Student: The target is an SCP2 domain-containing protein from Heyndrickxia, and the binder is an antibody Fv.

Target sequence: MDSFFERLIQELDNRKHLNALFPNRPIMIKFVCDKEEWGLYISKNSCSIMKKDIGESNLEIHASKPILCHLLNGHIRLSQLVKNNELTLYGSYRLSLLLESILWLSKDYQIA

Starting design: VH: QITLKESGPTLVKPTQTLTLTCTVSGFSSSLSYDHWIRQPPGKALEWLGVILFFGNKNYNAAFMSRLTITKDNSKNQVVLTMNNMDPVDTATYYCARLLVTEGYMDYWGQGTLVTVSS VL: DIQMTQSPSSLSASVGDRVTITCKASQDIQFELAWYQQKPGKAPKLLIYDADARQTGVPDRFSGSGYGTDFTFTISSLQPEDIATYFCQQDFSVPFTFGQGTKLEIK

Predicted structure:
Amino acid sequence: MDSFFERLIQELDNRKHLNALFPNRPIMIKFVCDKEEWGLYISKNSCSIMKKDIGESNLEIHASKPILCHLLNGHIRLSQLVKNNELTLYGSYRLSLLLESILWLSKDYQIA
Amino acid sequence: QITLKESGPTLVKPTQTLTLTCTVSGFSSSLSYDHWIRQPPGKALEWLGVILFFGNKNYNAAFMSRLTITKDNSKNQVVLTMNNMDPVDTATYYCARLLVTEGYMDYWGQGTLVTVSS
Amino acid sequence: DIQMTQSPSSLSASVGDRVTITCKASQDIQFELAWYQQKPGKAPKLLIYDADARQTGVPDRFSGSGYGTDFTFTISSLQPEDIATYFCQQDFSVPFTFGQGTKLEIK
Repeated sequence: MDSFFERLIQELDNRKHLNALFPNRPIMIKFVCDKEEWGLYISKNSCSIMKKDIGESNLEIHASKPILCHLLNGHIRLSQLVKNNELTLYGSYRLSLLLESILWLSKDYQIA
Repeated sequence: QITLKESGPTLVKPTQTLTLTCTVSGFSSSLSYDHWIRQPPGKALEWLGVILFFGNKNYNAAFMSRLTITKDNSKNQVVLTMNNMDPVDTATYYCARLLVTEGYMDYWGQGTLVTVSS
Repeated sequence: DIQMTQSPSSLSASVGDRVTITCKASQDIQFELAWYQQKPGKAPKLLIYDADARQTGVPDRFSGSGYGTDFTFTISSLQPEDIATYFCQQDFSVPFTFGQGTKLEIK
């Protein structure tokens, strides 16, 4: 999981034109798999991964490890995983649509 | 510079099916989410549903059994179908577009009044 | 469904007055609240999004604040062209829901 998040952050850093999608207000998206948590912190000009002391989040995503990998690789859209009951969202629906857009528009960072 | 316009019948009889078409004009991103909202006379706005960029839909549960939203990107059209109309469904119907990069329903059609009466 | 309770339902004020409208959500919606202006026979116009951000082209006399369940919309100095119905909307959870509106009139 850590390598998938690190790869996403590197790709977003290399693609500064995608900063237009970042919100004007800082947000925290928490990913939960089994007993592990990752925080994706997004602000206007940056994003980063937090592994400890994530705290409160605006959106929380629960799924199995294979499902999270498919999501982060851009192989399957977030809204499709929710429709299929393979992923559960807690929190902001609007931010879930934003996350889907970010992941989809950055998907070609992936080596198929 | 994006313009939305609702078109379809203005009078529908009870039990009939309403079909409204939202036509989008002007330059637009290919990444958009399209909503249908209605406003009964003198009452609050009611959100009916959304069709997402790739065709997935989310409907207000109160209308889900009789509501269908479809999208034709080649014609820049979003279509609302609502079955089994009733006089309480009399309202002004709006389509609205959310551009992904903005995150908000910022573009609204002018609205069309649909009256459901015998 | 998240209920949006708006107050007052109507308000009469003089040009130059400070106007305040409140909106309360039935559950925590974080910052995900918008304020709209609607004039008779017209579509709603977005003024404020994310509780406190002004949309492009909206005069700075319009402002918003709040987080969680309690939100405030303010017109710092009422102008004649501000006669309209104002309402809030949450976009935190589907179905998106709207306040019933505040009709603003000039004395």

What is the site like?

Tutor: It spans helices, loops and part of a strand, mixing hydrophobic target residues such as Tyr93, Leu97 and Trp104 with positively charged Arg25, Arg77 and Arg94. Numbering is sequential along each chain. Every structure and outcome here comes from a computational prediction, with no laboratory measurement behind it.

Student: With the starting design as the current lead, what does light-chain Ser93Arg do in CDR-L3?

Tutor: The modelled interface is essentially unchanged. Serine only grazes target Tyr93, and arginine merely brushes that residue and target Gly91. A substitution is kept only if it improves on the current lead, so serine stays.

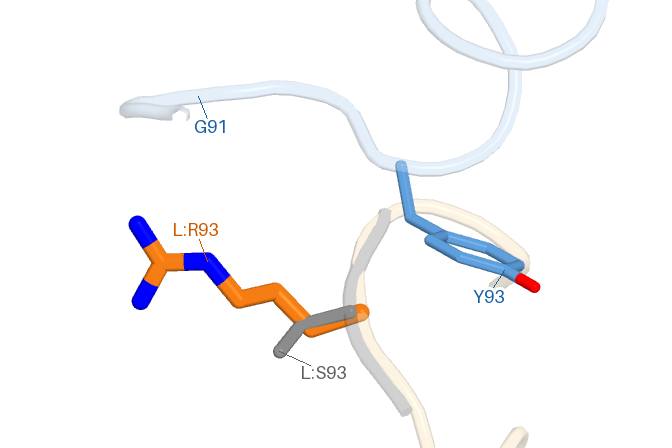
Light-chain Ser93Arg near target Gly91 and Tyr93, with the old side chain gray, the new one orange and target residues blue. Here and below, any dashes link polar atoms that lie close in one sampled model; only those that persist from model to model count as bonds in the text.

Student: What about light-chain Gln30Tyr, in CDR-L1?

Tutor: The modelled interface deteriorates. Glutamine rests against target Asn58 and hydrogen-bonds to its side chain and backbone. Tyrosine gives that up to lie against target Glu56, which also ends up near the like-charged light-chain Asp28. Both the lost bonds and the repulsion may contribute.

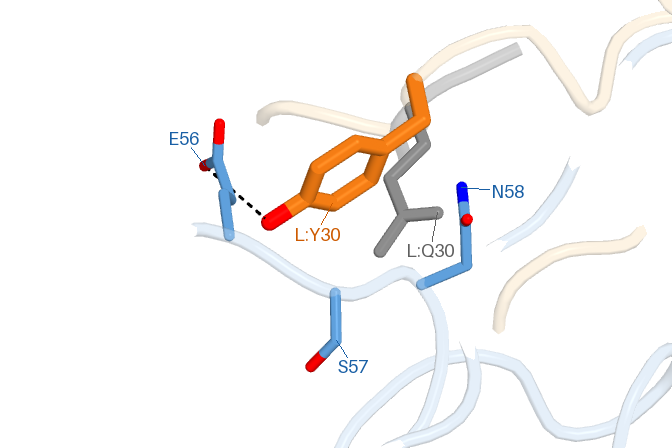
Light-chain Gln30Tyr with target Glu56, Ser57 and Asn58.

Student: And light-chain Gln30Leu?

Tutor: Here the modelled interface deteriorates sharply. Leucine still lies against target Asn58, but its side chain cannot hydrogen-bond. That loss probably outweighs a new bond from the heavy-chain Gly103 backbone to target Arg94.

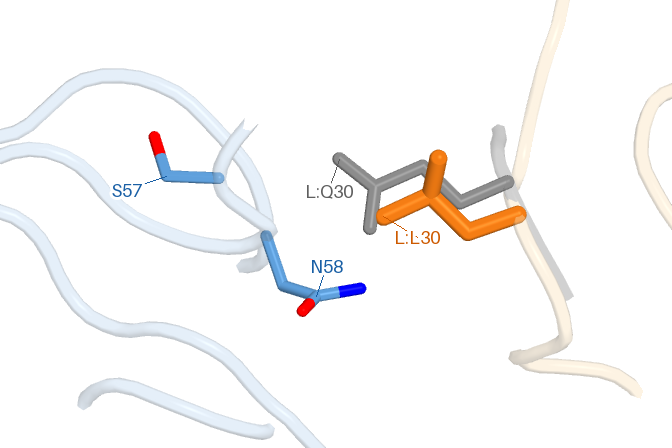
Light-chain Gln30Leu with target Ser57 and Asn58.

Student: How does the neighbouring light-chain Phe31Glu fare?

Tutor: It causes a large deterioration in the modelled interface. Phenylalanine covers target Arg25 and Ile27, whereas glutamate keeps only the Arg25 contact and forms no salt bridge. The backbone hydrogen bond from light-chain Asp50 to that arginine also goes. A broad nonpolar face seems to suit this patch better than a negative charge.

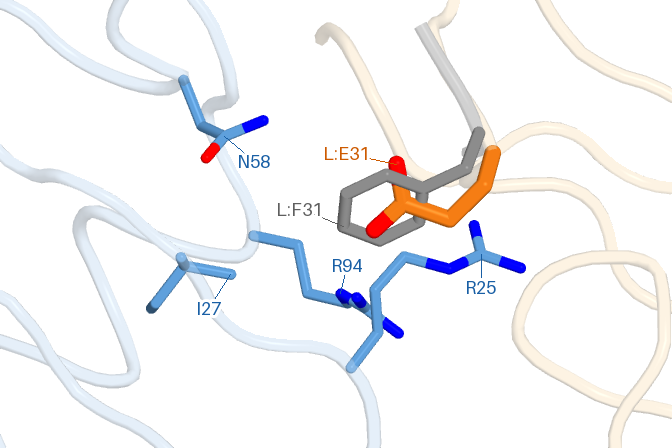
Light-chain Phe31Glu among target Arg25, Ile27, Asn58 and Arg94.

Student: What happens with heavy-chain Asn56Gln, in CDR-H2?

Tutor: The modelled interface holds steady. The longer amide trades a hydrogen bond to target Ser79 for one to target Gln80, apparently an even exchange.

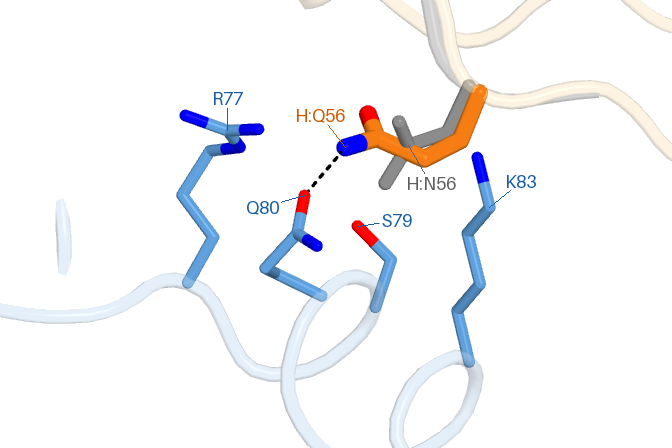
Heavy-chain Asn56Gln near target Arg77, Ser79, Gln80 and Lys83.

Student: And heavy-chain Tyr104Lys, in CDR-H3?

Tutor: This candidate is about level with the current lead. Tyrosine leans on target Arg94, while lysine finds no lasting partner. Elsewhere, heavy-chain Leu31 loses contact with target Leu105, and heavy-chain Asn56 gains a hydrogen bond to target Arg77, which may offset the losses.

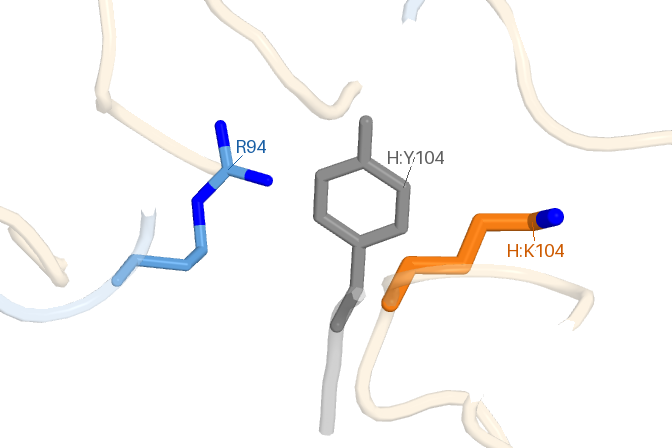
Heavy-chain Tyr104Lys beside target Arg94.

Student: What does heavy-chain Asn58His do in CDR-H2?

Tutor: It makes no appreciable difference to the modelled interface. Asparagine hardly reaches target Tyr93; histidine hydrogen-bonds to it and sits against both it and target Leu97. Heavy-chain Phe53 gains contact with target Ser101 and Leu105, and heavy-chain Phe54 with target Glu100, while heavy-chain Tyr33 comes away from target Leu97. The contacts do not explain why these gains bring no benefit.

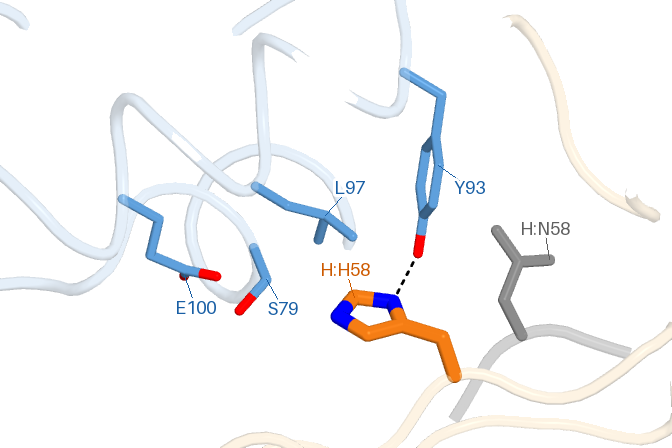
Heavy-chain Asn58His among target Ser79, Tyr93, Leu97 and Glu100.

Student: How about heavy-chain Tyr33Phe, in CDR-H1?

Tutor: The modelled interface neither improves nor deteriorates. Removing the hydroxyl removes a hydrogen bond to target Ser101, but the ring stays against target Leu97. That bond therefore looks dispensable.

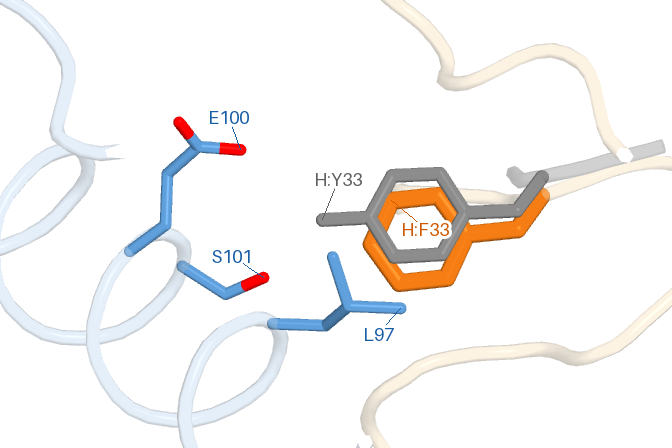
Heavy-chain Tyr33Phe with target Leu97, Glu100 and Ser101.

Student: What comes of heavy-chain Val100Gln, in CDR-H3?

Tutor: The result is much the same as the current lead. Valine skims target Leu21 and Ser101, and glutamine hydrogen-bonds to that serine. The bond may only repay the cost of taking a polar group out of water.

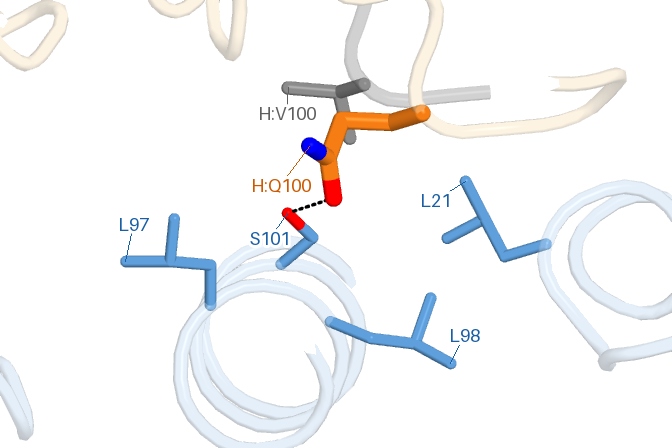
Heavy-chain Val100Gln among target Leu21, Leu97, Leu98 and Ser101.

Student: And light-chain Val94Ile, in CDR-L3?

Tutor: The modelled interface stays level. Both branched side chains rest on target Tyr93, and the extra carbon finds no new partner.

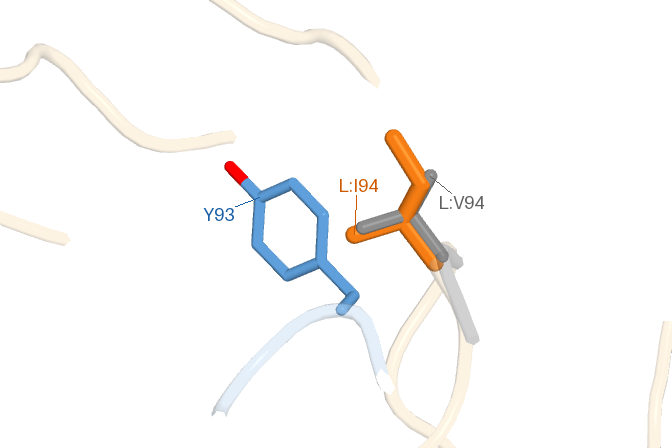
Light-chain Val94Ile beside target Tyr93.

Student: Back in CDR-H2, what about heavy-chain Asn58Tyr?

Tutor: With this candidate the modelled interface deteriorates. In place of asparagine's faint touch on target Tyr93, tyrosine presses against target Ser79, Tyr93 and Leu97 and hydrogen-bonds to target Glu100. Heavy-chain Phe53 and Phe54 gain contacts too. These gains do not account for the outcome, though the bulky ring might strain the fit.

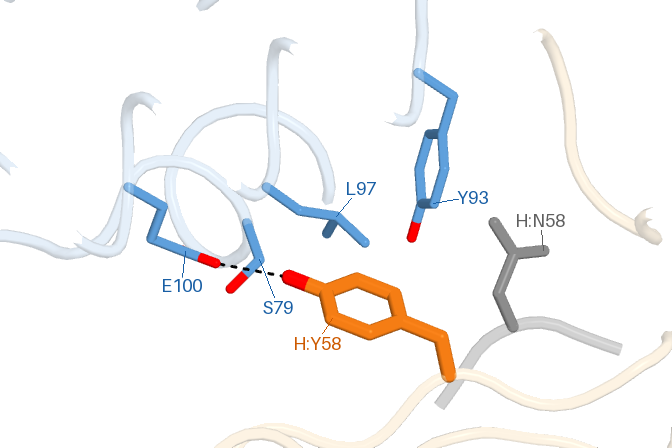
Heavy-chain Asn58Tyr among target Ser79, Tyr93, Leu97 and Glu100.

Student: How does heavy-chain Thr101Trp fare in CDR-H3?

Tutor: It leaves the modelled interface about where it was. Tryptophan touches target Leu21 as threonine does, so the much larger side chain seems to add little.

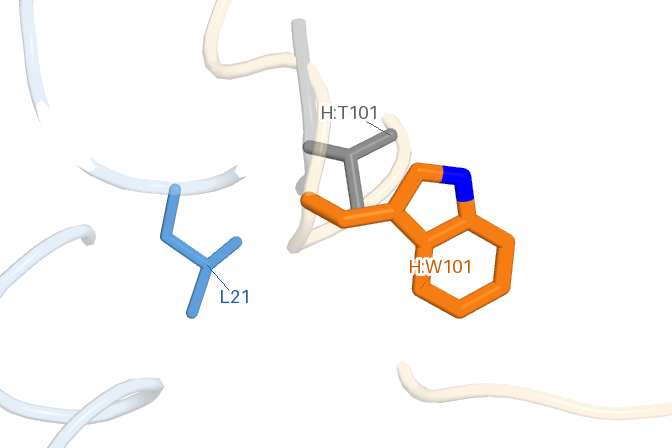
Heavy-chain Thr101Trp beside target Leu21.

Student: What about heavy-chain Asn56Asp, in CDR-H2?

Tutor: The modelled interface improves, and this candidate becomes the current lead. Aspartate, similar in size to asparagine, keeps the hydrogen bond to target Ser79 and adds a salt bridge with target Arg77. Since neutral glutamine brings no gain here, charge is the likely reason. The improvement comes despite light-chain Asp50 losing its backbone hydrogen bond to target Arg25.

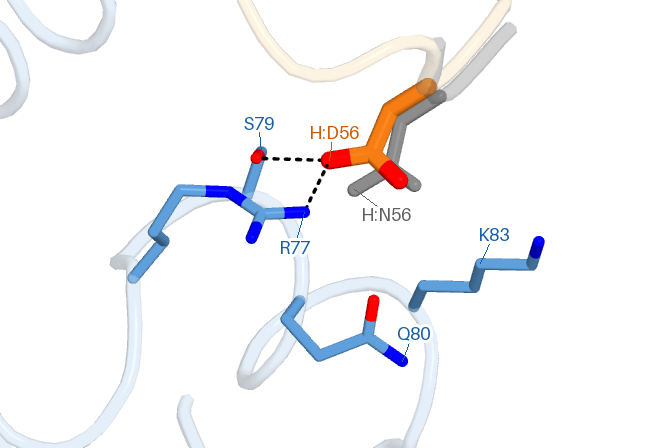
Heavy-chain Asn56Asp near target Arg77, Ser79, Gln80 and Lys83.

Student: On that background, what does light-chain Glu32Phe do in CDR-L1?

Tutor: It improves the modelled interface, so the current lead now carries both substitutions. Glutamate hydrogen-bonds to target Ser92 and lies along target Arg94, forming a salt bridge. Phenylalanine gives up both polar interactions but spreads across target Ser92, Arg94 and Leu95. Heavy-chain Val100 also loses a contact with target Leu21. Light-chain Asp50 and Asp91 already pair with target Arg94, so nonpolar cover may be worth more than another acid.

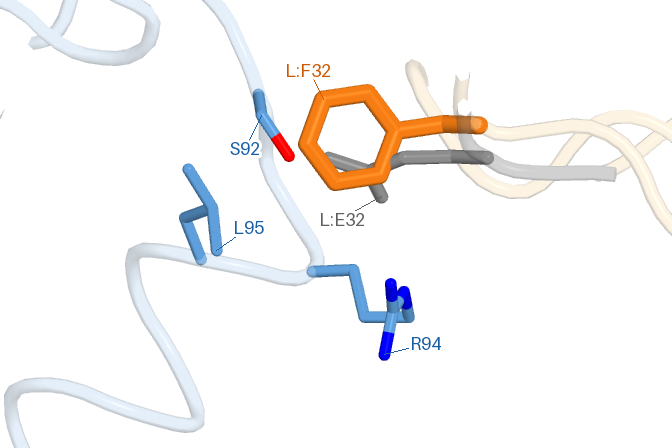
Light-chain Glu32Phe with target Ser92, Arg94 and Leu95.

Student: And light-chain Phe92Tyr, in CDR-L3?

Tutor: There is no real change in the modelled interface, and phenylalanine stays. Either ring lies over target Gly91 and Ser92, and the backbone-to-backbone hydrogen bond with target Tyr93 persists. Heavy-chain Val100 regains target Leu21 and light-chain Phe32 reaches target Asn58, without evident benefit.

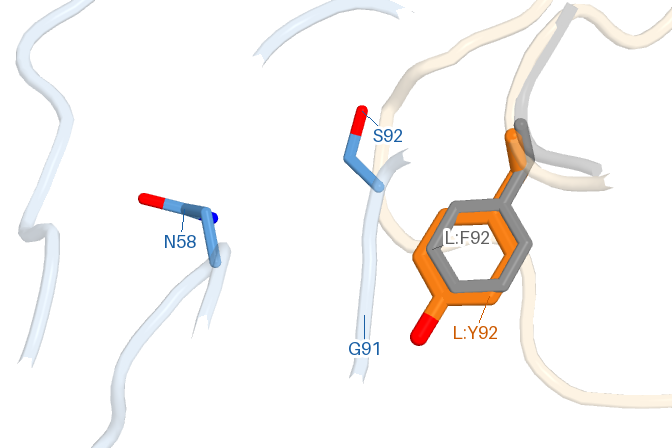
Light-chain Phe92Tyr with target Asn58, Gly91 and Ser92.

Student: What happens with light-chain Gln30Thr, in CDR-L1?

Tutor: The modelled interface deteriorates greatly. Glutamine nestles against target Asn58 and hydrogen-bonds to it, whereas threonine scarcely reaches it. Heavy-chain Asp56 also loses its close packing with target Ser79. Threonine is polar, but probably too short for this position.

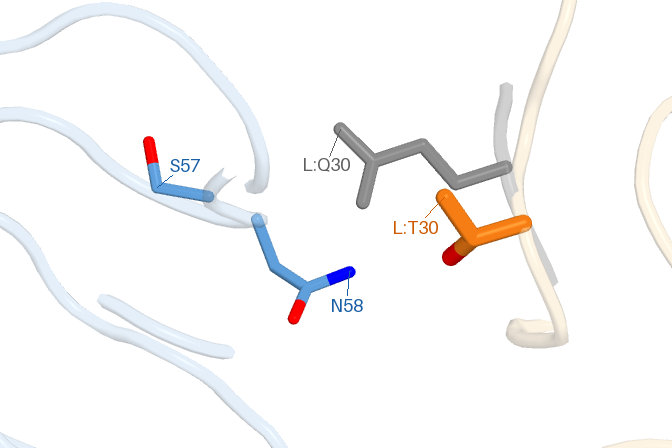
Light-chain Gln30Thr with target Ser57 and Asn58.

Student: Which design is best overall?

Tutor: The one with heavy-chain Asn56Asp + light-chain Glu32Phe. Its modelled interface is greatly improved over the start and is predicted with confidence.

Final design: VH: QITLKESGPTLVKPTQTLTLTCTVSGFSSSLSYDHWIRQPPGKALEWLGVILFFGDKNYNAAFMSRLTITKDNSKNQVVLTMNNMDPVDTATYYCARLLVTEGYMDYWGQGTLVTVSS VL: DIQMTQSPSSLSASVGDRVTITCKASQDIQFFLAWYQQKPGKAPKLLIYDADARQTGVPDRFSGSGYGTDFTFTISSLQPEDIATYFCQQDFSVPFTFGQGTKLEIK

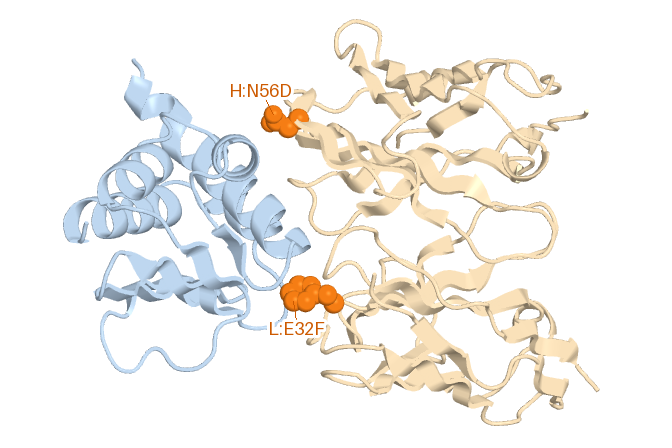
The whole final complex, with the target pale blue, the binder pale orange and the side chains of heavy-chain Asp56 and light-chain Phe32 as orange spheres.

Student: So what does this target want from a binder?

Tutor: The predictions favor both acids and aromatic rings around its arginines. Target Arg77 takes heavy-chain Asp56 and Phe54, and target Arg25 takes light-chain Asp52 and Phe31. Target Arg94 takes light-chain Asp50 and Asp91, with phenylalanine preferred to glutamate at light-chain position 32. They also favor light-chain Gln30, apparently because it has both the reach and the polarity to hydrogen-bond to target Asn58.

Hydrophobic contacts fill out the modelled interface, though several are never varied. Heavy-chain Leu31, Tyr33 and Leu52 cover the target patch of Leu97, Trp104 and Leu105, while light-chain Phe92, Val94 and Phe96 cover target Gly91 to Tyr93.

The predictions disfavor tyrosine, leucine or threonine at light-chain position 30, glutamate at light-chain position 31 and tyrosine at heavy-chain position 58. The substitutions tried in CDR-H3 and CDR-L3 are tolerated, but extra bulk or an extra hydrogen bond there brings no predicted gain.